The starting design was a nanobody directed at the UPF0102 protein SAMN04489737_1668 from Arcanobacterium, resting on it through both framework and CDR3. All structures and outcomes here were computed, and none was checked by experiment.

Target sequence: METLNNRQSLGAWGEETASRYVQSRGWAVLDRNWRSPAGELDIVAYDPARDALVAIEVKTRRCIRYGAPEEAVTGQKIERIRRAFGHWQHIQRRRAARIAIDVIAITARTVDDFRLNHIRNVA

Starting nanobody: QVQLQESGGGLVQAGDSLRLSCTTSGSISSDGFIGWFRQAPGEEREFGASIDSSGGTLYADSVKGRFTISRDNAKNTVYLQMNSLKAEDTAVYYCAAIDIWRRGGLEINKYWGQGTQVTVSS

Backbone model:
């Protein structure tokens, strides 16, 4: 059983967990941990039901007890994601008719005991 | 170009089974998949199940264990076997092919069938 003892392990686990979640909902994962001069994108995926390219910001935290309020992604962070996503789209030579930014927030006690909140269309 | 033709919908009682068929014409890339989505009145279209070119399958939690997706390559047909149907499974069921290409740029080609109604009465 994988542990959540450090930030690198926690972050990697969280991104993998988010990737599996969106795939289980029928999405196609296109890129992960994509980097550019404008910033980074955690996951880029295609959601067939929305017919949209979606940039997904993954936030993972460890907790002792559930119930603490989740922190929102700041407007400043959203704008950085928007810029990076524009760059991604340009490099792919794709003009999406529909795009979205989603947040997946994961709060974990252990790798086997976690909660996932998928916040659609934050931008 | 890919064309999709669905069949097998109908009116059944809770607990019954139905098998949906989706016959495909044309081909999709190795990175593509064929799947079933459904839409109840007043709701968004939601994922049900998919099968990729390697035979890998995925299921939504709401149907896992009750629905089975399969493919007959000789007939170019994808099947959705729906067992233990519930009233909440009532929806229009759409076959979809999602074809993803990364040759000189990203292309996402999406093909939808016309839909087949499944109604599960209590």
């Amino acid at each position: 059983m994988e542990t959540l003892n450090n930030r690198q392990s926690l972050g990697a686990w969280g991104e993998e967990t988010a990737s599996r979640y969106v795939q289980s909902r029928g999405w196609a994962v296109l890129d992960r941990n994509w980097r550019s001069p404008a910033g980074e994108l955690d996951i880029v995926a295609y959601d067939p039901a929305r017919d949209a390219l979606v940039a997904i910001e993954v936030k993972t935290r460890r907790c002792i007890r559930y119930g603490a309020p989740e922190e929102a992604v700041t407007g400043q962070k959203i704008e950085r994601i928007r810029r990076a996503f524009g760059h991604w789209q340009h490099i792919q030579r794709r003009r999406a008719a529909r795009i979205a930014i989603d947040v997946i927030a994961i709060t974990a006690r252990t790798v086997d005991d976690f909660r996932l909140n998928h916040i659609r269309n934050v931008a | 170009q890919v064309q999709l033709q669905e069949s097998g919908g109908g009116l059944v009682q809770a607990g019954d089974s139905l098998r949906l068929s989706c016959t495909t014409s044309g081909s999709i890339s190795s990175d593509g998949f064929i799947g079933w989505f459904r839409q109840a009145p007043g709701e968004e279209r939601e994922f049900g199940a998919s099968i990729d070119s390697s035979g890998g399958t995925l299921y939504a939690d709401s149907v896992k264990g009750r629905f089975t997706i399969s493919r007959d390559n000789a007939k170019n047909t994808v099947y959705l076997q729906m067992n233990s149907l519930k009233a909440e499974d009532t929806a229009v069921y759409y076959c979809a092919a999602i074809d993803i290409w990364r040759r000189g740029g990203l292309e996402i080609n999406k093909y939808w069938g016309q839909g087949t109604q499944v109604t599960v009465s209590s």

Numbering ran sequentially along each chain, without an antibody scheme. The binder's framework residues Phe37 and Trp112 lay against target Pro48, Phe47 covered target Ser24 to Gly26, and Glu44 paired with target Arg120. In CDR3, Ile98 and Ile108 met target Tyr46, Ile100 and Arg102 reached target Leu30, and Leu106 sat against target Trp88 and Gln92. Each round mutated the best design so far, called the reference.

The first round tested p.Lys110Thr, which was flagged as a predicted affinity gain. This CDR3 lysine had formed a salt bridge with target Asp51, but also brought its positive charge near target Arg94. Threonine instead hydrogen-bonded to target Tyr46. A short, neutral side chain probably suited this mixture of charges, even though binder Ile100 loosened from target Leu30 and binder Arg102 lost its salt bridge to target Asp31. The variant became the reference.

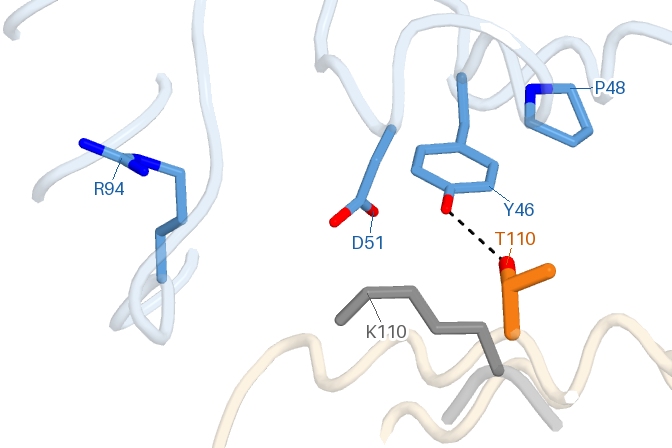
Mutation p.Lys110Thr near target Tyr46, Pro48, Asp51 and Arg94, with the old side chain gray, the new one orange and target residues blue. Here and below, any dashes link polar atoms that lie close in one sampled model; some don't hold up in repeat predictions, and the text doesn't count them.

With p.Ile100Leu/p.Gly104Asp in CDR3, the binder was expected to bind equally well. Leucine settled against target Leu30, which isoleucine had only grazed, and aspartate formed a salt bridge with target Arg93. Binder Arg102 also recovered its pairing with target Asp31. These additions brought no evident benefit, and the reference stayed.

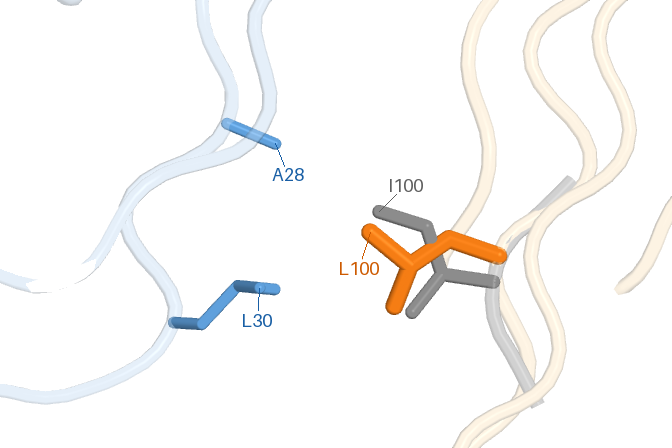
Mutation p.Ile100Leu beside target Ala28 and Leu30.

Computationally, the binder carrying p.Gly104Glu bound comparably to the reference. Like glycine, glutamate hardly reached target Arg93, so its charge found no steady partner. It was not kept.

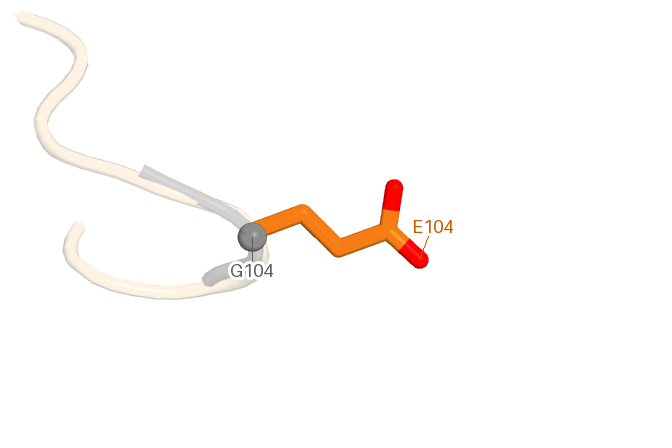
Mutation p.Gly104Glu, with no target residue near enough to draw.

As for p.Leu58Gln/p.Ile100Tyr/p.Arg102Gln/p.Thr110Trp, predicted binding ended up far worse. In the reference, CDR2 Leu58 had touched target Gln23, Arg102 had bonded to the backbone of target Leu30, and Thr110 to target Tyr46. The variant could not be placed reliably, so the loss could not be traced to any one mutation.

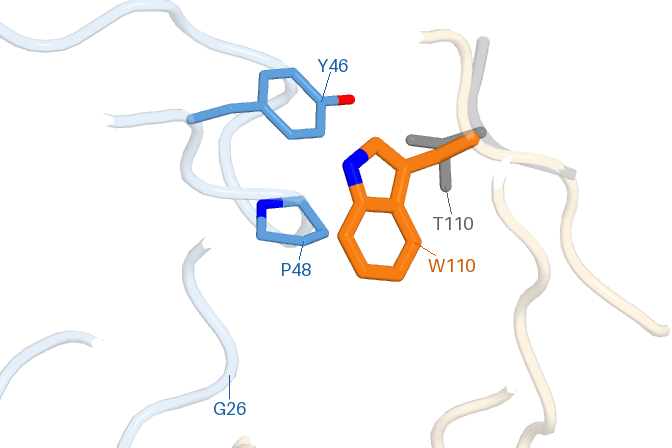
Mutation p.Thr110Trp laid onto the earlier design's pose, near target Gly26, Tyr46 and Pro48.

The next round tried p.Thr110Asp and flagged a large predicted affinity loss. Again no dependable pose emerged. Aspartate is close to threonine in size, but it would replace the hydroxyl with a negative charge near target Asp51, a plausible source of repulsion.

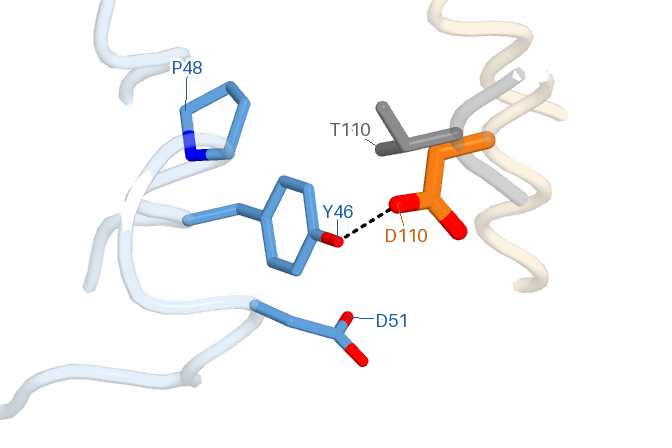
Mutation p.Thr110Asp near target Tyr46, Pro48 and Asp51.

When p.Ile108Phe/p.Thr110Asn was made, the binder was expected to bind far worse. Phenylalanine extended isoleucine's contact with target Tyr46 to Leu30, Leu53 and Ala96, while asparagine hydrogen-bonded to both target Tyr46 and Asp51. The contacts did not explain the result: a busier interface need not be a better one.

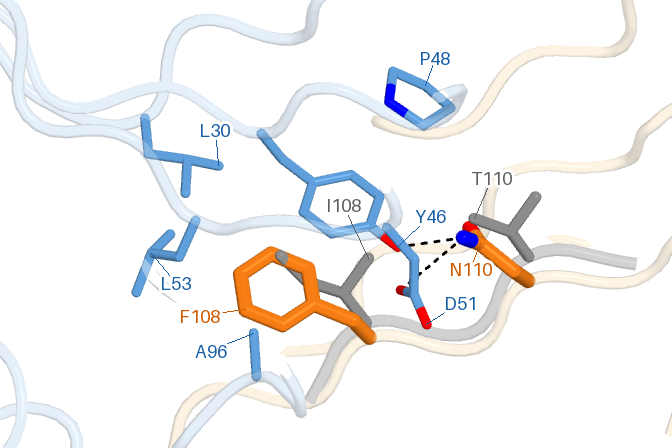
Mutations p.Ile108Phe/p.Thr110Asn among target Leu30, Tyr46, Asp51, Leu53 and Ala96.

Computationally, p.Phe33Tyr/p.Ile100Tyr/p.Gly105Ala/p.Leu106Val compared unfavorably with the reference. In CDR1, Tyr33 turned a glancing contact into packing on target Ala28 and a hydrogen bond to the Gly26 backbone. Binder Tyr100 reached target Leu30, and Ala105 met target Gln92. Val106 lay against target Leu30, whereas leucine had lain against Trp88. The cause of the loss remained unclear.

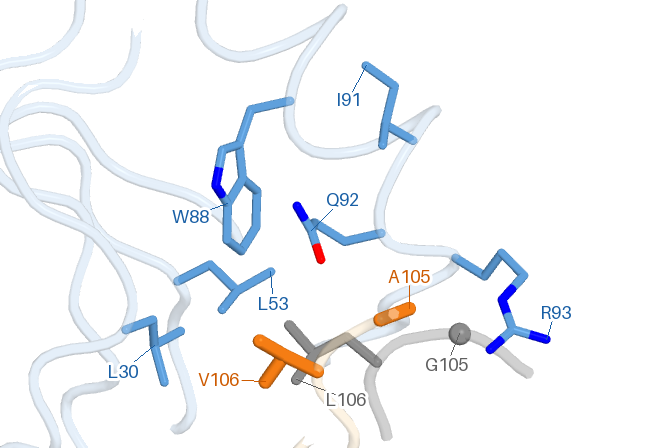
Mutations p.Gly105Ala/p.Leu106Val near target Leu30, Trp88, Gln92 and Arg93.

As for p.Ile100Pro/p.Glu107Leu, modelled binding ended up worse. Proline packed against target Ala28 and Tyr46, and its backbone bonded to target Arg94. Leucine replaced glutamate's salt bridge to target Arg95 with packing there and on Ala96. Binder Arg102 and Leu106 let go of target Leu30 and Trp88, suggesting a rearranged loop whose new contacts did not repay the old.

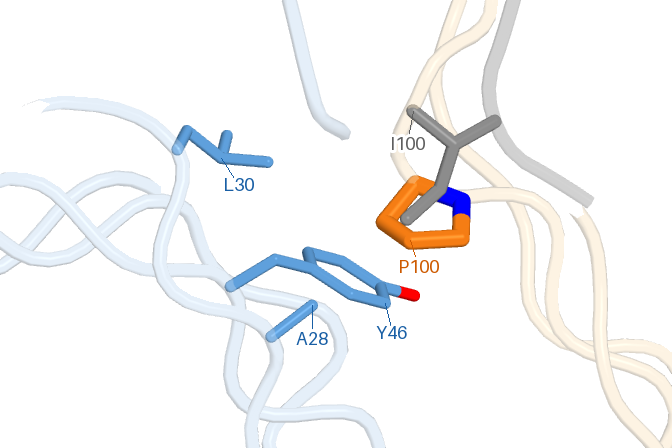
Mutation p.Ile100Pro beside target Ala28, Leu30 and Tyr46.

The pair p.Glu107Pro/p.Ile108Pro was flagged as a large predicted loss. Pro107 touched target Arg95 without the salt bridge, and Pro108 kept target Tyr46 while adding Leu53. Proline restricts the backbone and has no amide hydrogen to donate, so adjacent prolines may have constrained CDR3 too tightly.

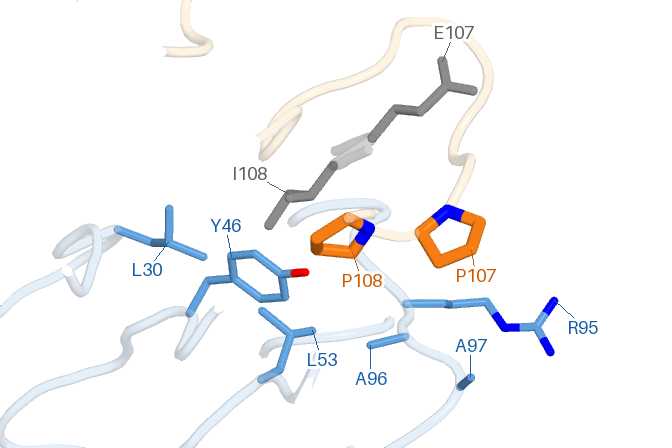
Mutations p.Glu107Pro/p.Ile108Pro near target Tyr46, Leu53 and Arg95.

With p.Leu58Glu/p.Trp101Pro, the binder was expected to bind better. Glu58 extended leucine's contact with target Gln23 to Ser24. Trp101 had lacked a steady partner, whereas the Pro101 backbone hydrogen-bonded to target Arg94. Binder Ile108 and Thr110 gained backbone bonds to target Arg95 and Tyr46, while Arg102 and Leu106 released their earlier holds. Proline may have shaped the loop for this pairing, although neither mutation was tested alone. Both entered the reference.

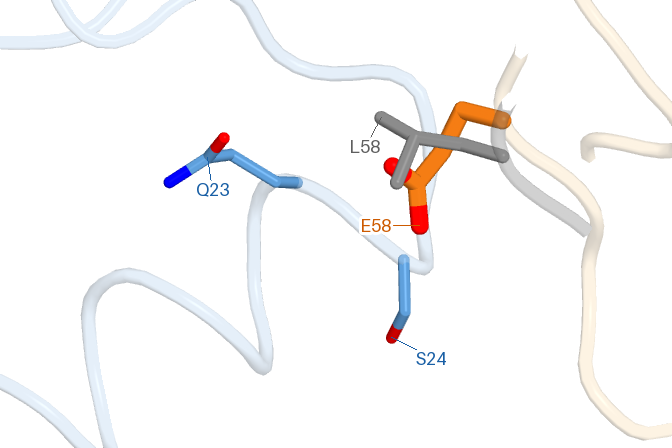
Mutation p.Leu58Glu beside target Gln23 and Ser24.

Computationally, the binder carrying p.Phe33Ile/p.Gly105Gln/p.Asn109Phe/p.Thr110Phe bound far less favorably than the reference. No trustworthy pose was found. Binder Phe33 had rested on target Ala28, Gly105 had made backbone bonds to target Arg93 and Arg95, and Thr110 had fitted against target Tyr46 and Pro48, with Asn109 only loosely engaged. Added bulk in CDR3 was one possible cause.

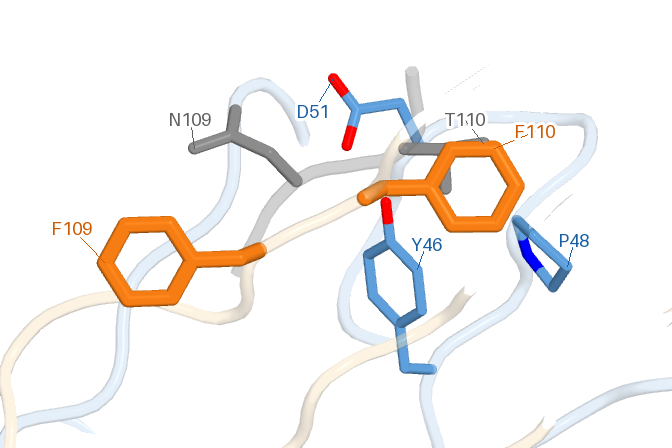
Mutations p.Asn109Phe/p.Thr110Phe near target Tyr46, Pro48 and Asp51.

As for p.Arg103Glu, predicted binding ended up about as before. This CDR3 arginine had only skimmed target Gln92 to Arg94, and glutamate made no lasting contact. Reversing a charge so loosely engaged apparently mattered little, and the reference stayed.

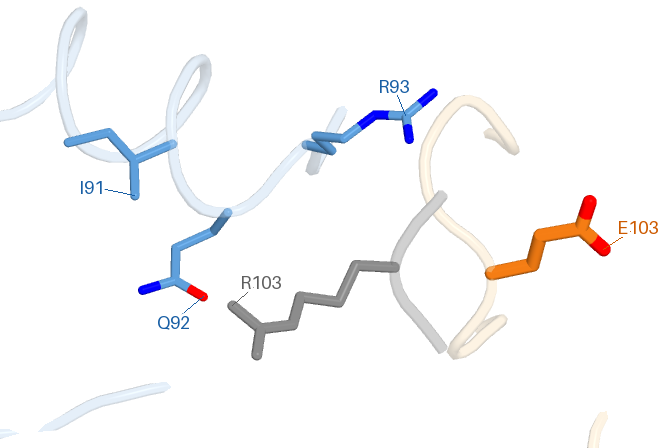
Mutation p.Arg103Glu near target Ile91, Gln92 and Arg93.

Another round tested p.Thr110Leu and flagged a predicted affinity loss. Leucine still touched target Pro48 and added Asp51, but the side-chain and backbone hydrogen bonds to target Tyr46 disappeared. Binder Phe33 also left target Ala28. Nonpolar packing apparently could not replace threonine's compact polar fit.

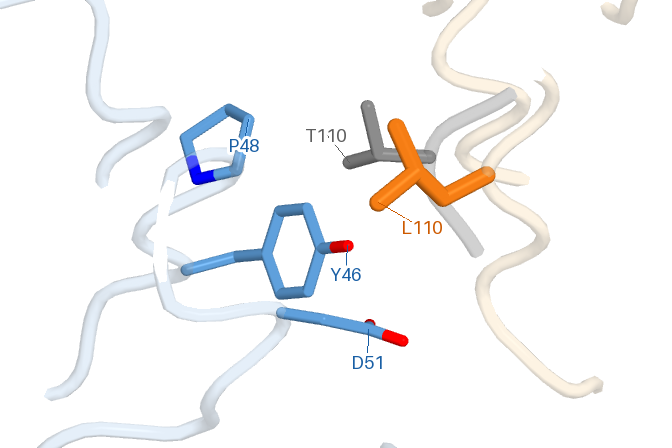
Mutation p.Thr110Leu near target Tyr46, Pro48 and Asp51.

When p.Pro101Glu/p.Thr110Phe was made, the binder was expected to bind far worse. Glu101 lost proline's backbone bond to target Arg94, and Phe110 kept only the packing on target Pro48. The pose shifted, restoring earlier contacts with target Leu30 and Trp88 but breaking binder Ile108's backbone pairing with target Arg95. Either mutation could have contributed.

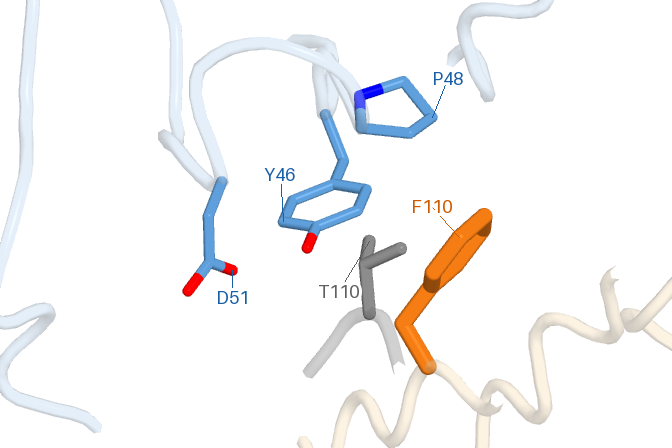
Mutation p.Thr110Phe near target Tyr46, Pro48 and Asp51.

Computationally, p.Leu106Phe bound comparably to the reference and was not kept. Leucine by then only brushed target Arg95, and phenylalanine did little more there or at Arg93. The larger ring seemed to have nothing to fill.

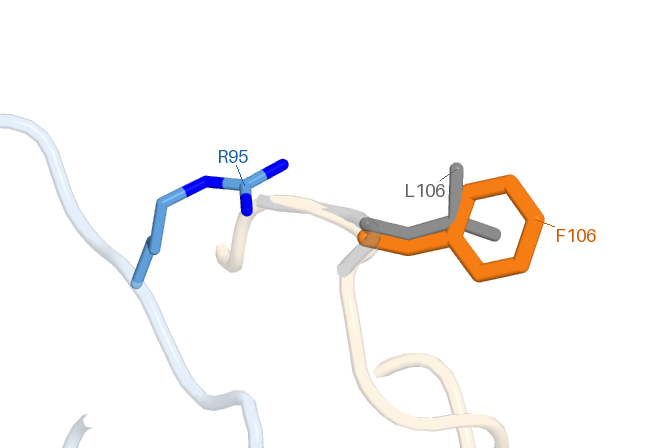
Mutation p.Leu106Phe near target Arg95.

As for p.Phe33Tyr/p.Gly104Arg/p.Glu107Pro/p.Asn109Lys, predicted binding ended up better, and the set entered the reference. Tyr33 kept the packing on target Ala28 and added hydrogen bonds to the Gly26 and Ala28 backbones. Where glycine had scarcely made contact, Arg104 hydrogen-bonded to target Gln92 and Arg93 and lay along Arg93 and Arg94, despite the like charge. Pro107 retained only the contact with target Arg95, and Lys109 stayed as peripheral as asparagine. The added bonds may have helped, but no mutation was isolated. Both Tyr33 and Pro107 had appeared in losing combinations, so a failed set did not rule out its members.

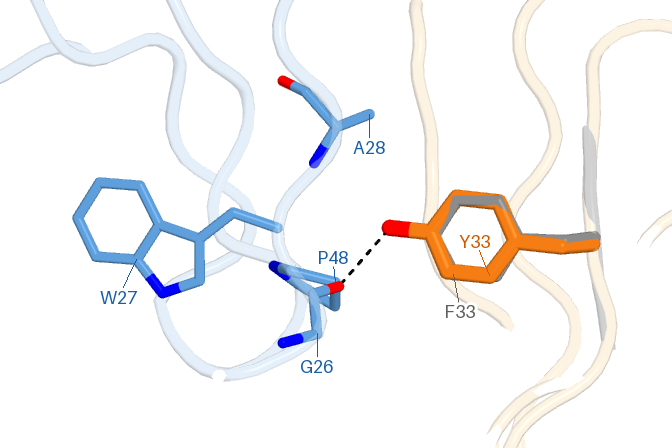
Mutation p.Phe33Tyr near target Gly26, Trp27, Ala28 and Pro48.

The CDR2 mutation p.Tyr59Arg was flagged as having no clear predicted effect on affinity. Both side chains barely reached target Ser24, consistent with a position at the rim, and the reference stayed.

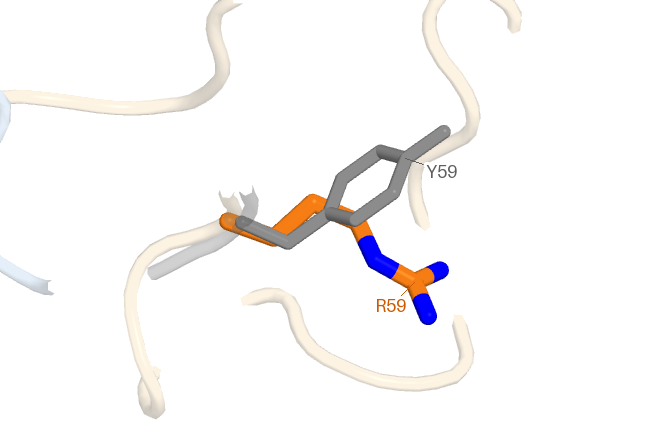
Mutation p.Tyr59Arg, with no target residue near enough to draw.

The best design overall carried p.Phe33Tyr/p.Leu58Glu/p.Trp101Pro/p.Gly104Arg/p.Glu107Pro/p.Asn109Lys/p.Lys110Thr. It was predicted to bind far better than the start, with a confidently modelled interface.

Final nanobody: QVQLQESGGGLVQAGDSLRLSCTTSGSISSDGYIGWFRQAPGEEREFGASIDSSGGTEYADSVKGRFTISRDNAKNTVYLQMNSLKAEDTAVYYCAAIDIPRRRGLPIKTYWGQGTQVTVSS

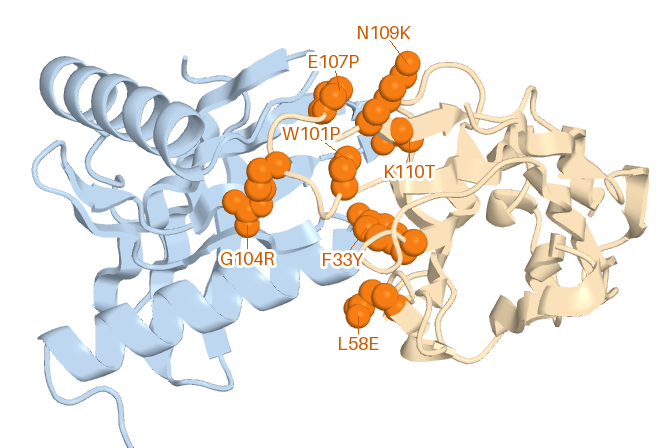
The whole final complex, with the target pale blue, the binder pale orange and side chains differing from the start as orange spheres.

The predictions favored a nonpolar covering for target Tyr46 and Pro48, supplied by binder Phe37, Ile98 and Ile108, together with a small, neutral hydroxyl side chain at binder position 110. Threonine there had the firmest support: lysine, aspartate and leucine each did worse in direct comparison, and every combination with asparagine or an aromatic residue there lost heavily. Along target Gln23 to Ala28, the best design used aromatic Phe47, polar Glu58 and the ring and hydroxyl of Tyr33.

Against the arginine-rich target stretch from Gln92 to Arg95, the predictions favored a CDR3 that paired through its backbone, with Pro101, Gly105 and Ile108, plus a long hydrogen-bonding Arg104, although these were supported only in combination. Acidic residues at binder positions 103 and 104 offered no predicted gain, nor did the swaps tried alone at the loosely engaged 59 and 106. The predictions argued for avoiding charge or bulk at 110, paired prolines at 107 and 108, and the assumption that more contacts mean tighter binding.